Q: The target is a transcriptional regulator from Parabacteroides.

Target sequence: MVVDEDARLAREVLRGYASLRGETDVIRCKLYSLLLPAYLLLGESDEFDRLHATMRSMLPVIKAGQSRALLLVTLYGCTDSSLYQRMAHELVGPWMEEASPKRSKSVLIRRLRDYDRWFGHGNGDE

Starting nanobody, numbered sequentially along the chain: DVQLVESGGGSVQAGGSLRLSCAASGRIRDFDTLAWFRQAPGKEREFVVAIILPDGYKSYADSVKGRFTISVDNAKDTVYLQMNSLKPEDTAVYYCAAFKIDESADELYEYWGLGTQVTVSS

Folding the sequences together gives this model.
Amino acid sequence: MVVDEDARLAREVLRGYASLRGETDVIRCKLYSLLLPAYLLLGESDEFDRLHATMRSMLPVIKAGQSRALLLVTLYGCTDSSLYQRMAHELVGPWMEEASPKRSKSVLIRRLRDYDRWFGHGNGDE
Amino acid sequence: DVQLVESGGGSVQAGGSLRLSCAASGRIRDFDTLAWFRQAPGKEREFVVAIILPDGYKSYADSVKGRFTISVDNAKDTVYLQMNSLKPEDTAVYYCAAFKIDESADELYEYWGLGTQVTVSS
């Protein structure tokens, strides 16, 4: 779990992106996916709760695709929420049927499977 | 149980401006997200703009960036869409939407208005 997140790197990325103008939803989703696990690992409960609320609030309006999947898989991994698990599988599940998914999709497929295994929700996955 | 009522639609010439309002029957600060969508005849409903209430971040569709602005008035429980530099391509029914996710109840709640027509003539 900790191997995919580095609290030091997350803080450096936050500092860099916080100074950028004209941020896009894609950049924000990438930043949030690094920060939420970092806040969890650091025990920053107030910051975790605030960012969690922000990420949750983006879900209904962010375009269905890799950015929404990144939010969902990250939220699932940090909370073990049945809602985020279900939403993540609805979006990512079709990607598991692709013969040669792109690297970004493959990473999310693997993370979703790893979280299911870690939390004990397995249903025939590796 | 929450009702959203849009107003302010109408006809305007290209280059003009129009301001839409969306009045909520409940407290808008209780939602996670407030948004505007639109649907032109024969097309699928498309995202226009949202405000992410926890941090105030505003997300705009590329086609409206720099021309449209979302805002909220919490005292009046009203969401606004300021539309400037309007184009014929902006002609659509505009829908106000509010969203709340309750992960403990395993629910996504969506509330939609009935829409207001915007027509932009050249």

A: Every structure and every effect on binding described here is predicted, not measured.

Q: What does P54A do in the nanobody's CDR2?

A: It is expected to reduce affinity sharply. Pro54 rests against the target's Ala53, Thr54 and Ser57, and with alanine no reliable binding pose emerges. The ring may supply both packing and loop rigidity.

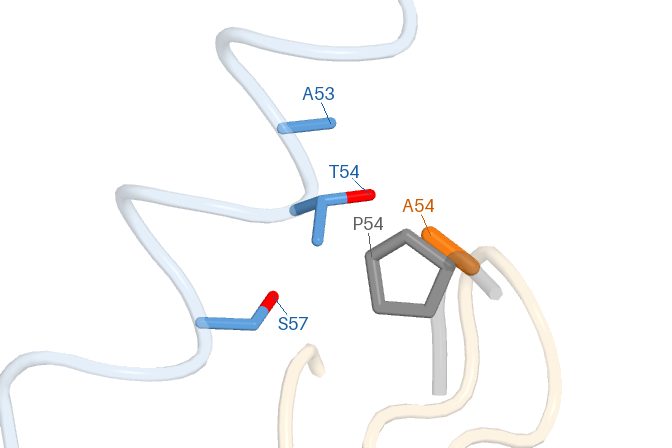
P54A beside target Ala53, Thr54 and Ser57, with the old side chain gray, the new orange and the target blue. In every panel, a dashed line is a polar contact in that particular model; the text counts only contacts that most of the models share.

Q: What about Y57A, in the same loop?

A: It is predicted to be harmful. Tyr57 hydrogen-bonds to target Asp25 and lies against Arg28. A methyl group probably reaches neither, and the variant's placement is uncertain.

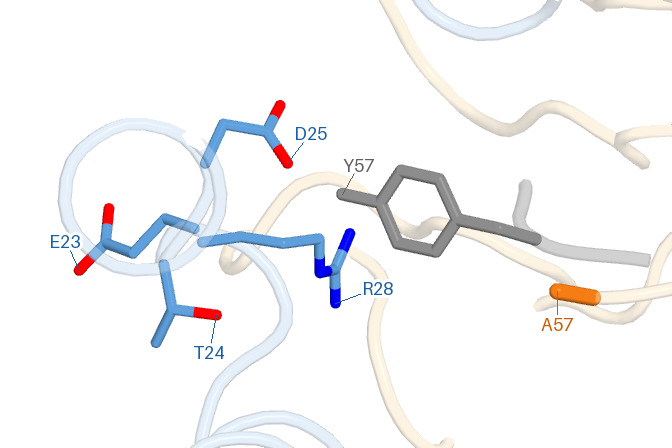
Y57A near target Asp25 and Arg28.

Q: And E103R, in CDR3?

A: This mutation is expected to hurt badly. Glu103 forms a salt bridge with target Arg56, so arginine would plausibly turn attraction into repulsion, though no dependable complex shows it.

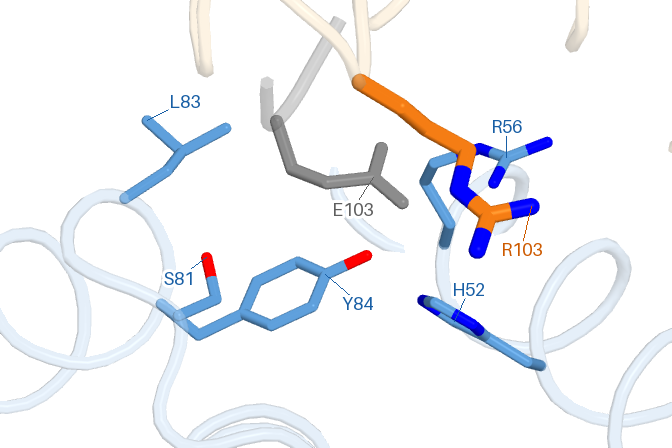
E103R overlaid on the earlier pose, near target His52, Arg56 and Tyr84.

Q: How does I101K fare?

A: It is predicted to be very harmful. CDR3's Ile101 nestles against target Arg56, Leu59 and Pro60. The variant cannot be placed reliably, perhaps because lysine brings positive charge to a largely nonpolar spot beside an arginine.

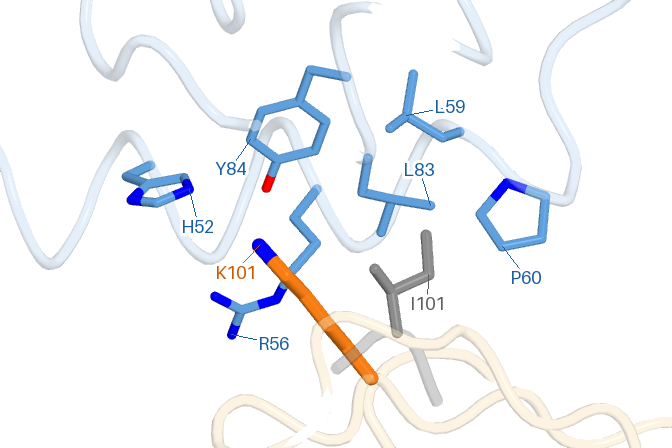
I101K on the earlier pose, with target Arg56, Leu59 and Pro60.

Q: What happens with Y57F/F99L/I101V/E103Y?

A: Affinity is expected to fall steeply. The step removes the hydroxyl that bonds to target Asp25 and the charge that pairs with Arg56, and shrinks two side chains covering Pro60. The pose is unresolved, and no single mutation can be blamed.

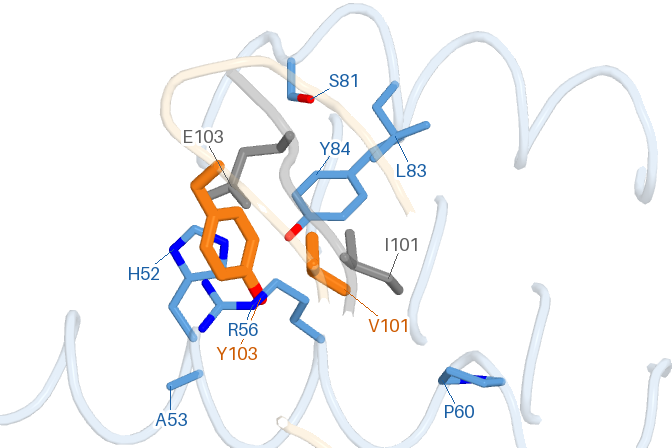
E103Y and I101V on the earlier pose, near target Arg56, Pro60 and Tyr84.

Q: What of D32R, in CDR1?

A: It is expected to hurt greatly. Asp32 also pairs with target Arg56, and reversing its charge leaves no convincing pose. That arginine seems to disfavor positive neighbors.

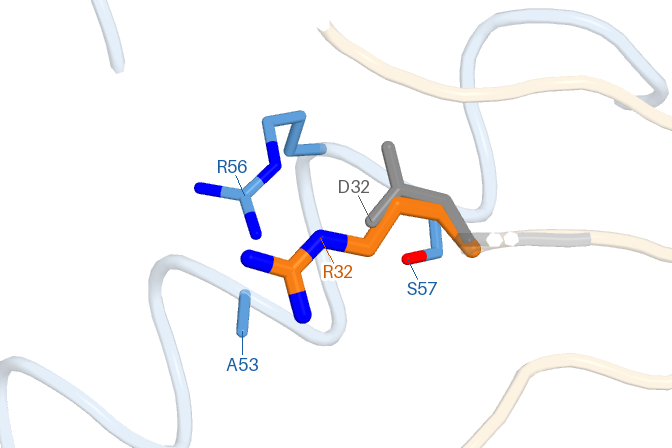
D32R on the earlier pose, beside target Arg56 and Ser57.

Q: And A35I?

A: A large loss of affinity is predicted. CDR1's Ala35 only grazes target Val61. Isoleucine may be too bulky here, but without a trustworthy pose that is a guess.

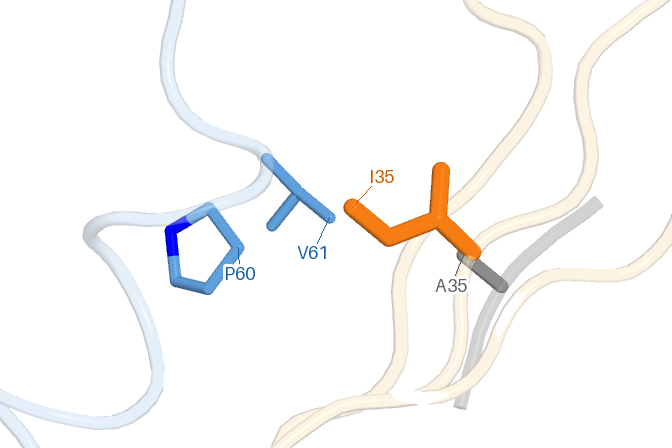
A35I on the earlier pose, near target Pro60 and Val61.

Q: What does I52L do in CDR2?

A: It is expected to enhance affinity, and this design replaces the start as the incumbent. Leu52 keeps isoleucine's contacts with target Ser57 and Met58 but leaves Thr54, while binder Tyr57 loses its hydrogen bond to Asp25. These contacts do not explain the gain.

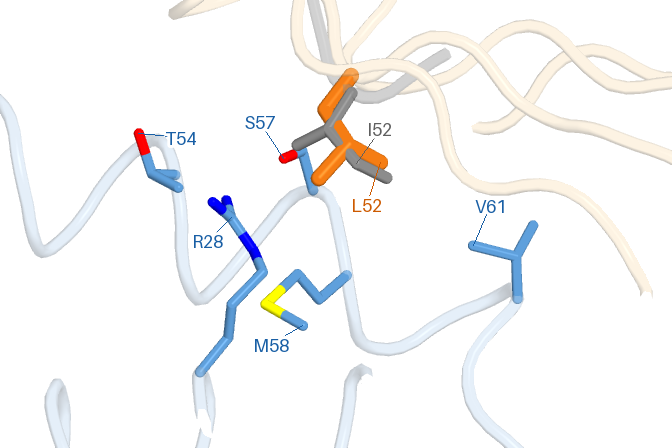
I52L beside target Thr54, Ser57 and Met58.

Q: From there, what about L52I/D55N/D106R/L108M?

A: The set is predicted to be very harmful. Ile52 regains target Thr54 and Met108 settles against Pro60, but Asn55 gives up a salt bridge to target Arg28. Arg106 loses aspartate's bonds to target Leu83 and Arg86, including another salt bridge. The lost charge pairs probably outweigh the added packing, though neither is isolated.

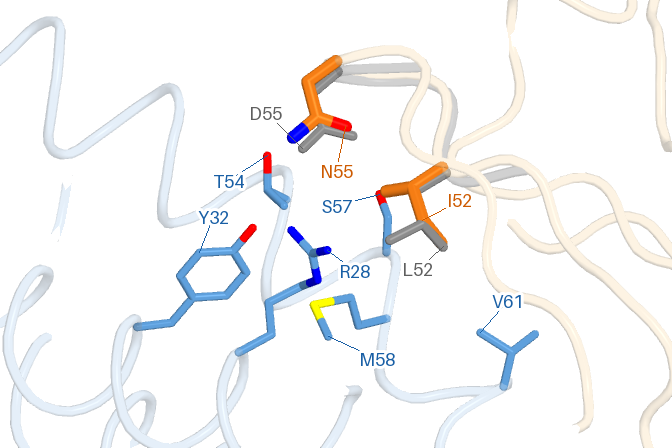
L52I and D55N near target Arg28, Thr54 and Met58.

Q: How does P54A behave with Leu52 present?

A: It is expected to hurt. Alanine keeps target Ala53 but lacks proline's contacts with Thr54 and Ser57. Elsewhere, binder Glu103 loses its salt bridge to Arg56, and a new hydrogen bond from Asp106 to target Ser82 apparently cannot compensate.

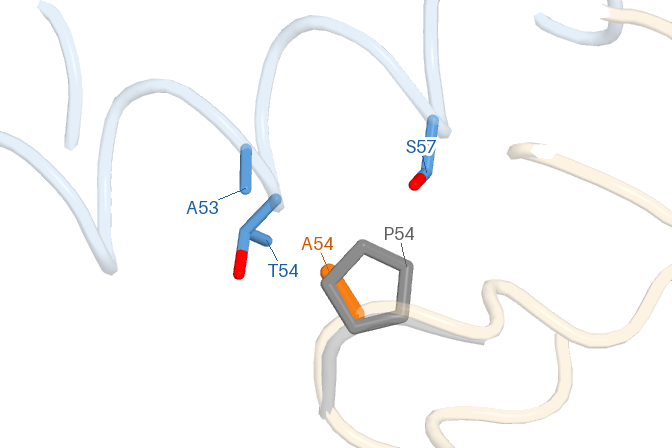
P54A with target Ala53, Thr54 and Ser57.

Q: And L53V, next door?

A: It is predicted to be harmless but no better, so the incumbent stays. Neither residue makes lasting contact with the target, which may explain the tolerance.

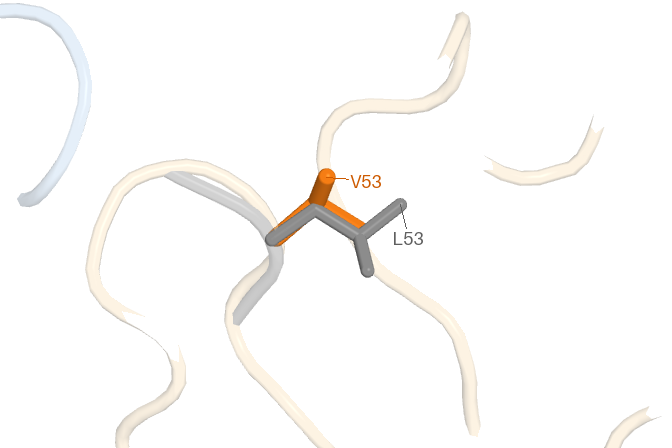
L53V, with no target residue close enough to draw.

Q: What about L52D?

A: It is expected to reduce affinity greatly. Leu52 leans on target Ser57 and Met58, and aspartate yields no credible pose. Burying a charge against methionine is probably costly.

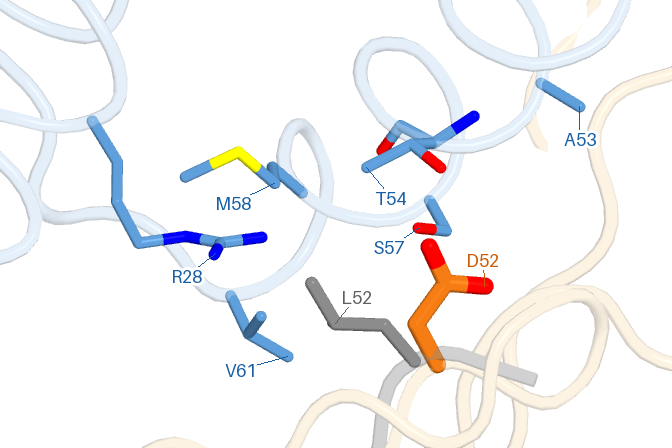
L52D on the earlier pose, near target Ser57 and Met58.

Q: How does T33V/P54G/Y57F/S59D turn out?

A: It is predicted to be very harmful, with the pose left uncertain. Valine lacks the hydroxyl that links Thr33 to the backbone of target Ser57, and Asp59 puts an acid where serine bonded to target Asp25. Glycine may loosen CDR2, while phenylalanine could still cover target Arg28. Their effects cannot be separated.

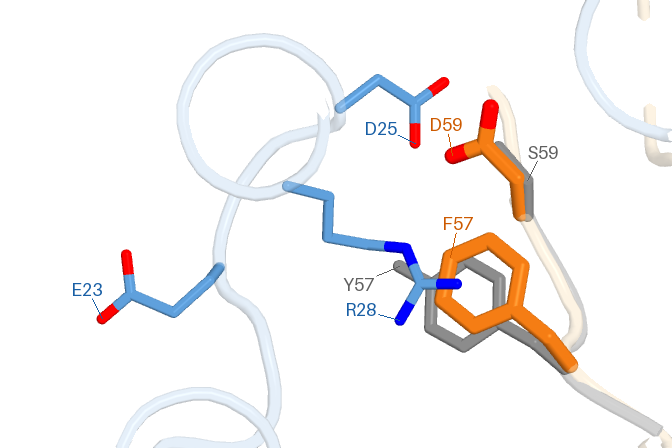
Y57F and S59D on the earlier pose, near target Asp25 and Arg28.

Q: And I101L?

A: It is expected to reduce affinity. Leucine still meets target Arg56 and Pro60 but trades Leu59 for Leu83, suggesting that isoleucine's branching fits this spot better.

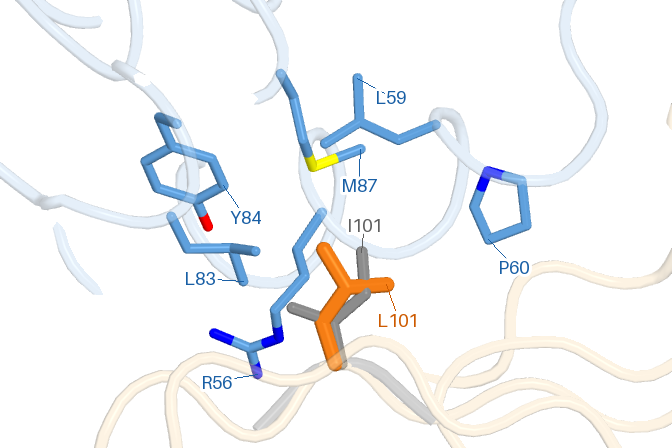
I101L among target Arg56, Leu59, Pro60 and Leu83.

Q: What comes of L52Y/L53V/P54A/Y57R?

A: This step is predicted to be helpful, and all four mutations enter the incumbent. Tyr52 retains the packing against target Ser57 and Met58 and adds a hydrogen bond to Asp25. Arg57 forms a salt bridge with that same aspartate while lying, as tyrosine did, against target Arg28, despite their like charges. The backbones of Val53 and Ala54 now bond to target Ser57, although binder Asp55 loses its bridge to Arg28.

Alanine has a backbone NH that proline lacks, yet P54A alone is expected to hurt in both earlier settings. Its acceptance here probably depends on its neighbors.

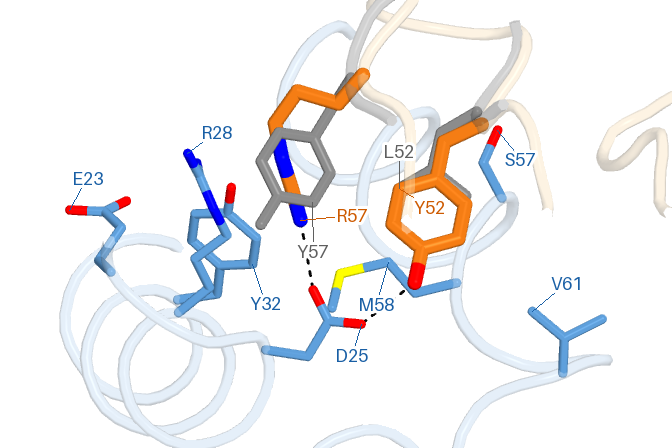
L52Y and Y57R with target Asp25, Arg28, Ser57 and Met58.

Q: What does D55S do in that loop?

A: It is expected to hurt severely. Serine sits against target Thr54, which aspartate only brushes, but binder Asp32 and Ala54 lose their backbone bonds to target Ser57, and Arg57 loses its bridge to Asp25. Asp55 may help hold the loop's shape.

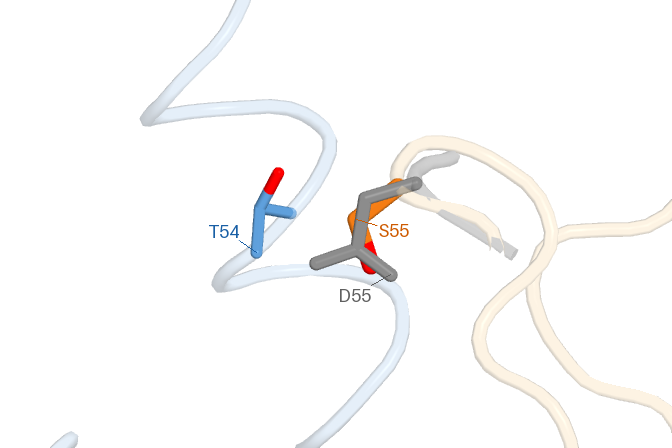
D55S beside target Thr54.

Q: And E103L?

A: It is expected to enhance affinity and is carried forward. In the incumbent, Glu103 hydrogen-bonds to target His52 and Tyr84 rather than pairing with Arg56. Leucine lies against target Leu83 and Tyr84, a patch that plausibly suits a nonpolar side chain. Meanwhile, binder Asp55 regains its bridge to Arg28, and Arg57 loses its own to Asp25.

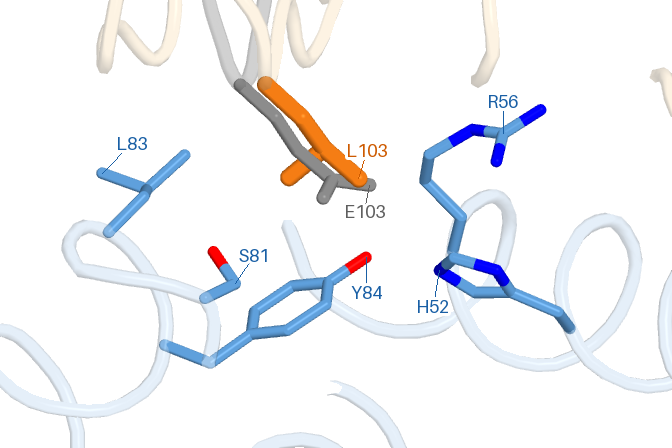
E103L near target His52, Leu83 and Tyr84.

Q: What about R57Y/L103E/E107K/L108W?

A: Predicted affinity is about unchanged, so the incumbent stays. Position 57 shifts its hydrogen bond from the backbone of target Leu20 to that of Glu23. Glu103 pairs with target Arg56, Trp108 spreads beyond Pro60 to Leu59 and Met87, and position 107 still only skims Leu83. Binder Asp106 loses its bond to Ser82 and its packing there and on Leu83, perhaps cancelling the gains.

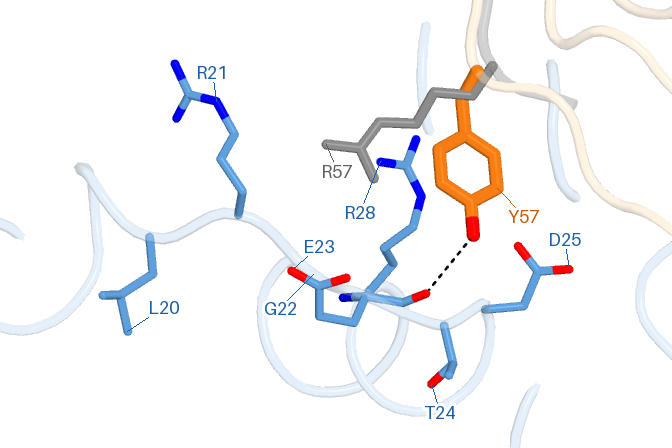
R57Y near target Leu20, Glu23 and Arg28.

Q: Which design is best overall?

A: The one carrying I52Y/L53V/P54A/Y57R/E103L, which is expected to bind far more strongly than the start.

Its sequence: DVQLVESGGGSVQAGGSLRLSCAASGRIRDFDTLAWFRQAPGKEREFVVAIYVADGRKSYADSVKGRFTISVDNAKDTVYLQMNSLKPEDTAVYYCAAFKIDLSADELYEYWGLGTQVTVSS

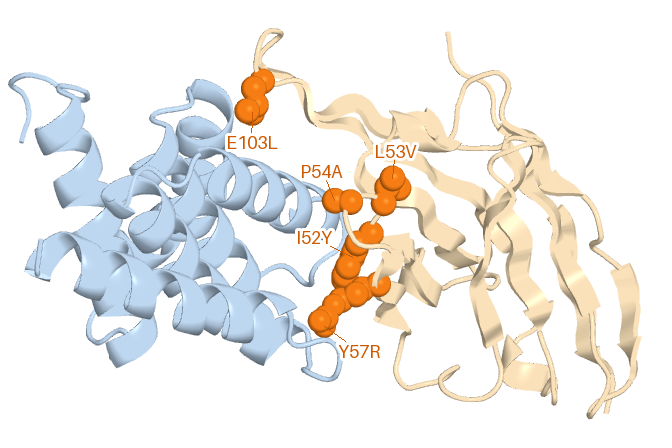
The whole final complex, with the target pale blue, the binder pale orange and the changed side chains as orange spheres.

Q: What does this target want from a binder?

A: The predictions favor a nonpolar center ringed by acids. The binder's Phe37, Phe47, Phe99, Ile101 and Leu108 cover the target's Leu59, Pro60 and Val61, and Leu103 extends that cover to Leu83 and Tyr84. Binder Asp32, Asp55 and Asp106 pair with target Arg56, Arg28 and Arg86, respectively. Hydroxyls on Tyr52 and Ser59 suit target Asp25, while Thr33 and the CDR2 backbone engage target Ser57. Binder position 57 does best with a large side chain, arginine or tyrosine, against Arg28.

They disfavor positive charge at binder positions 32, 101 and 103, all near target Arg56, as well as an acid at 52, bulk at 35 and loss of Asp55. Isoleucine is preferred over leucine at 101, and alanine at 54 is favored only alongside the other CDR2 mutations.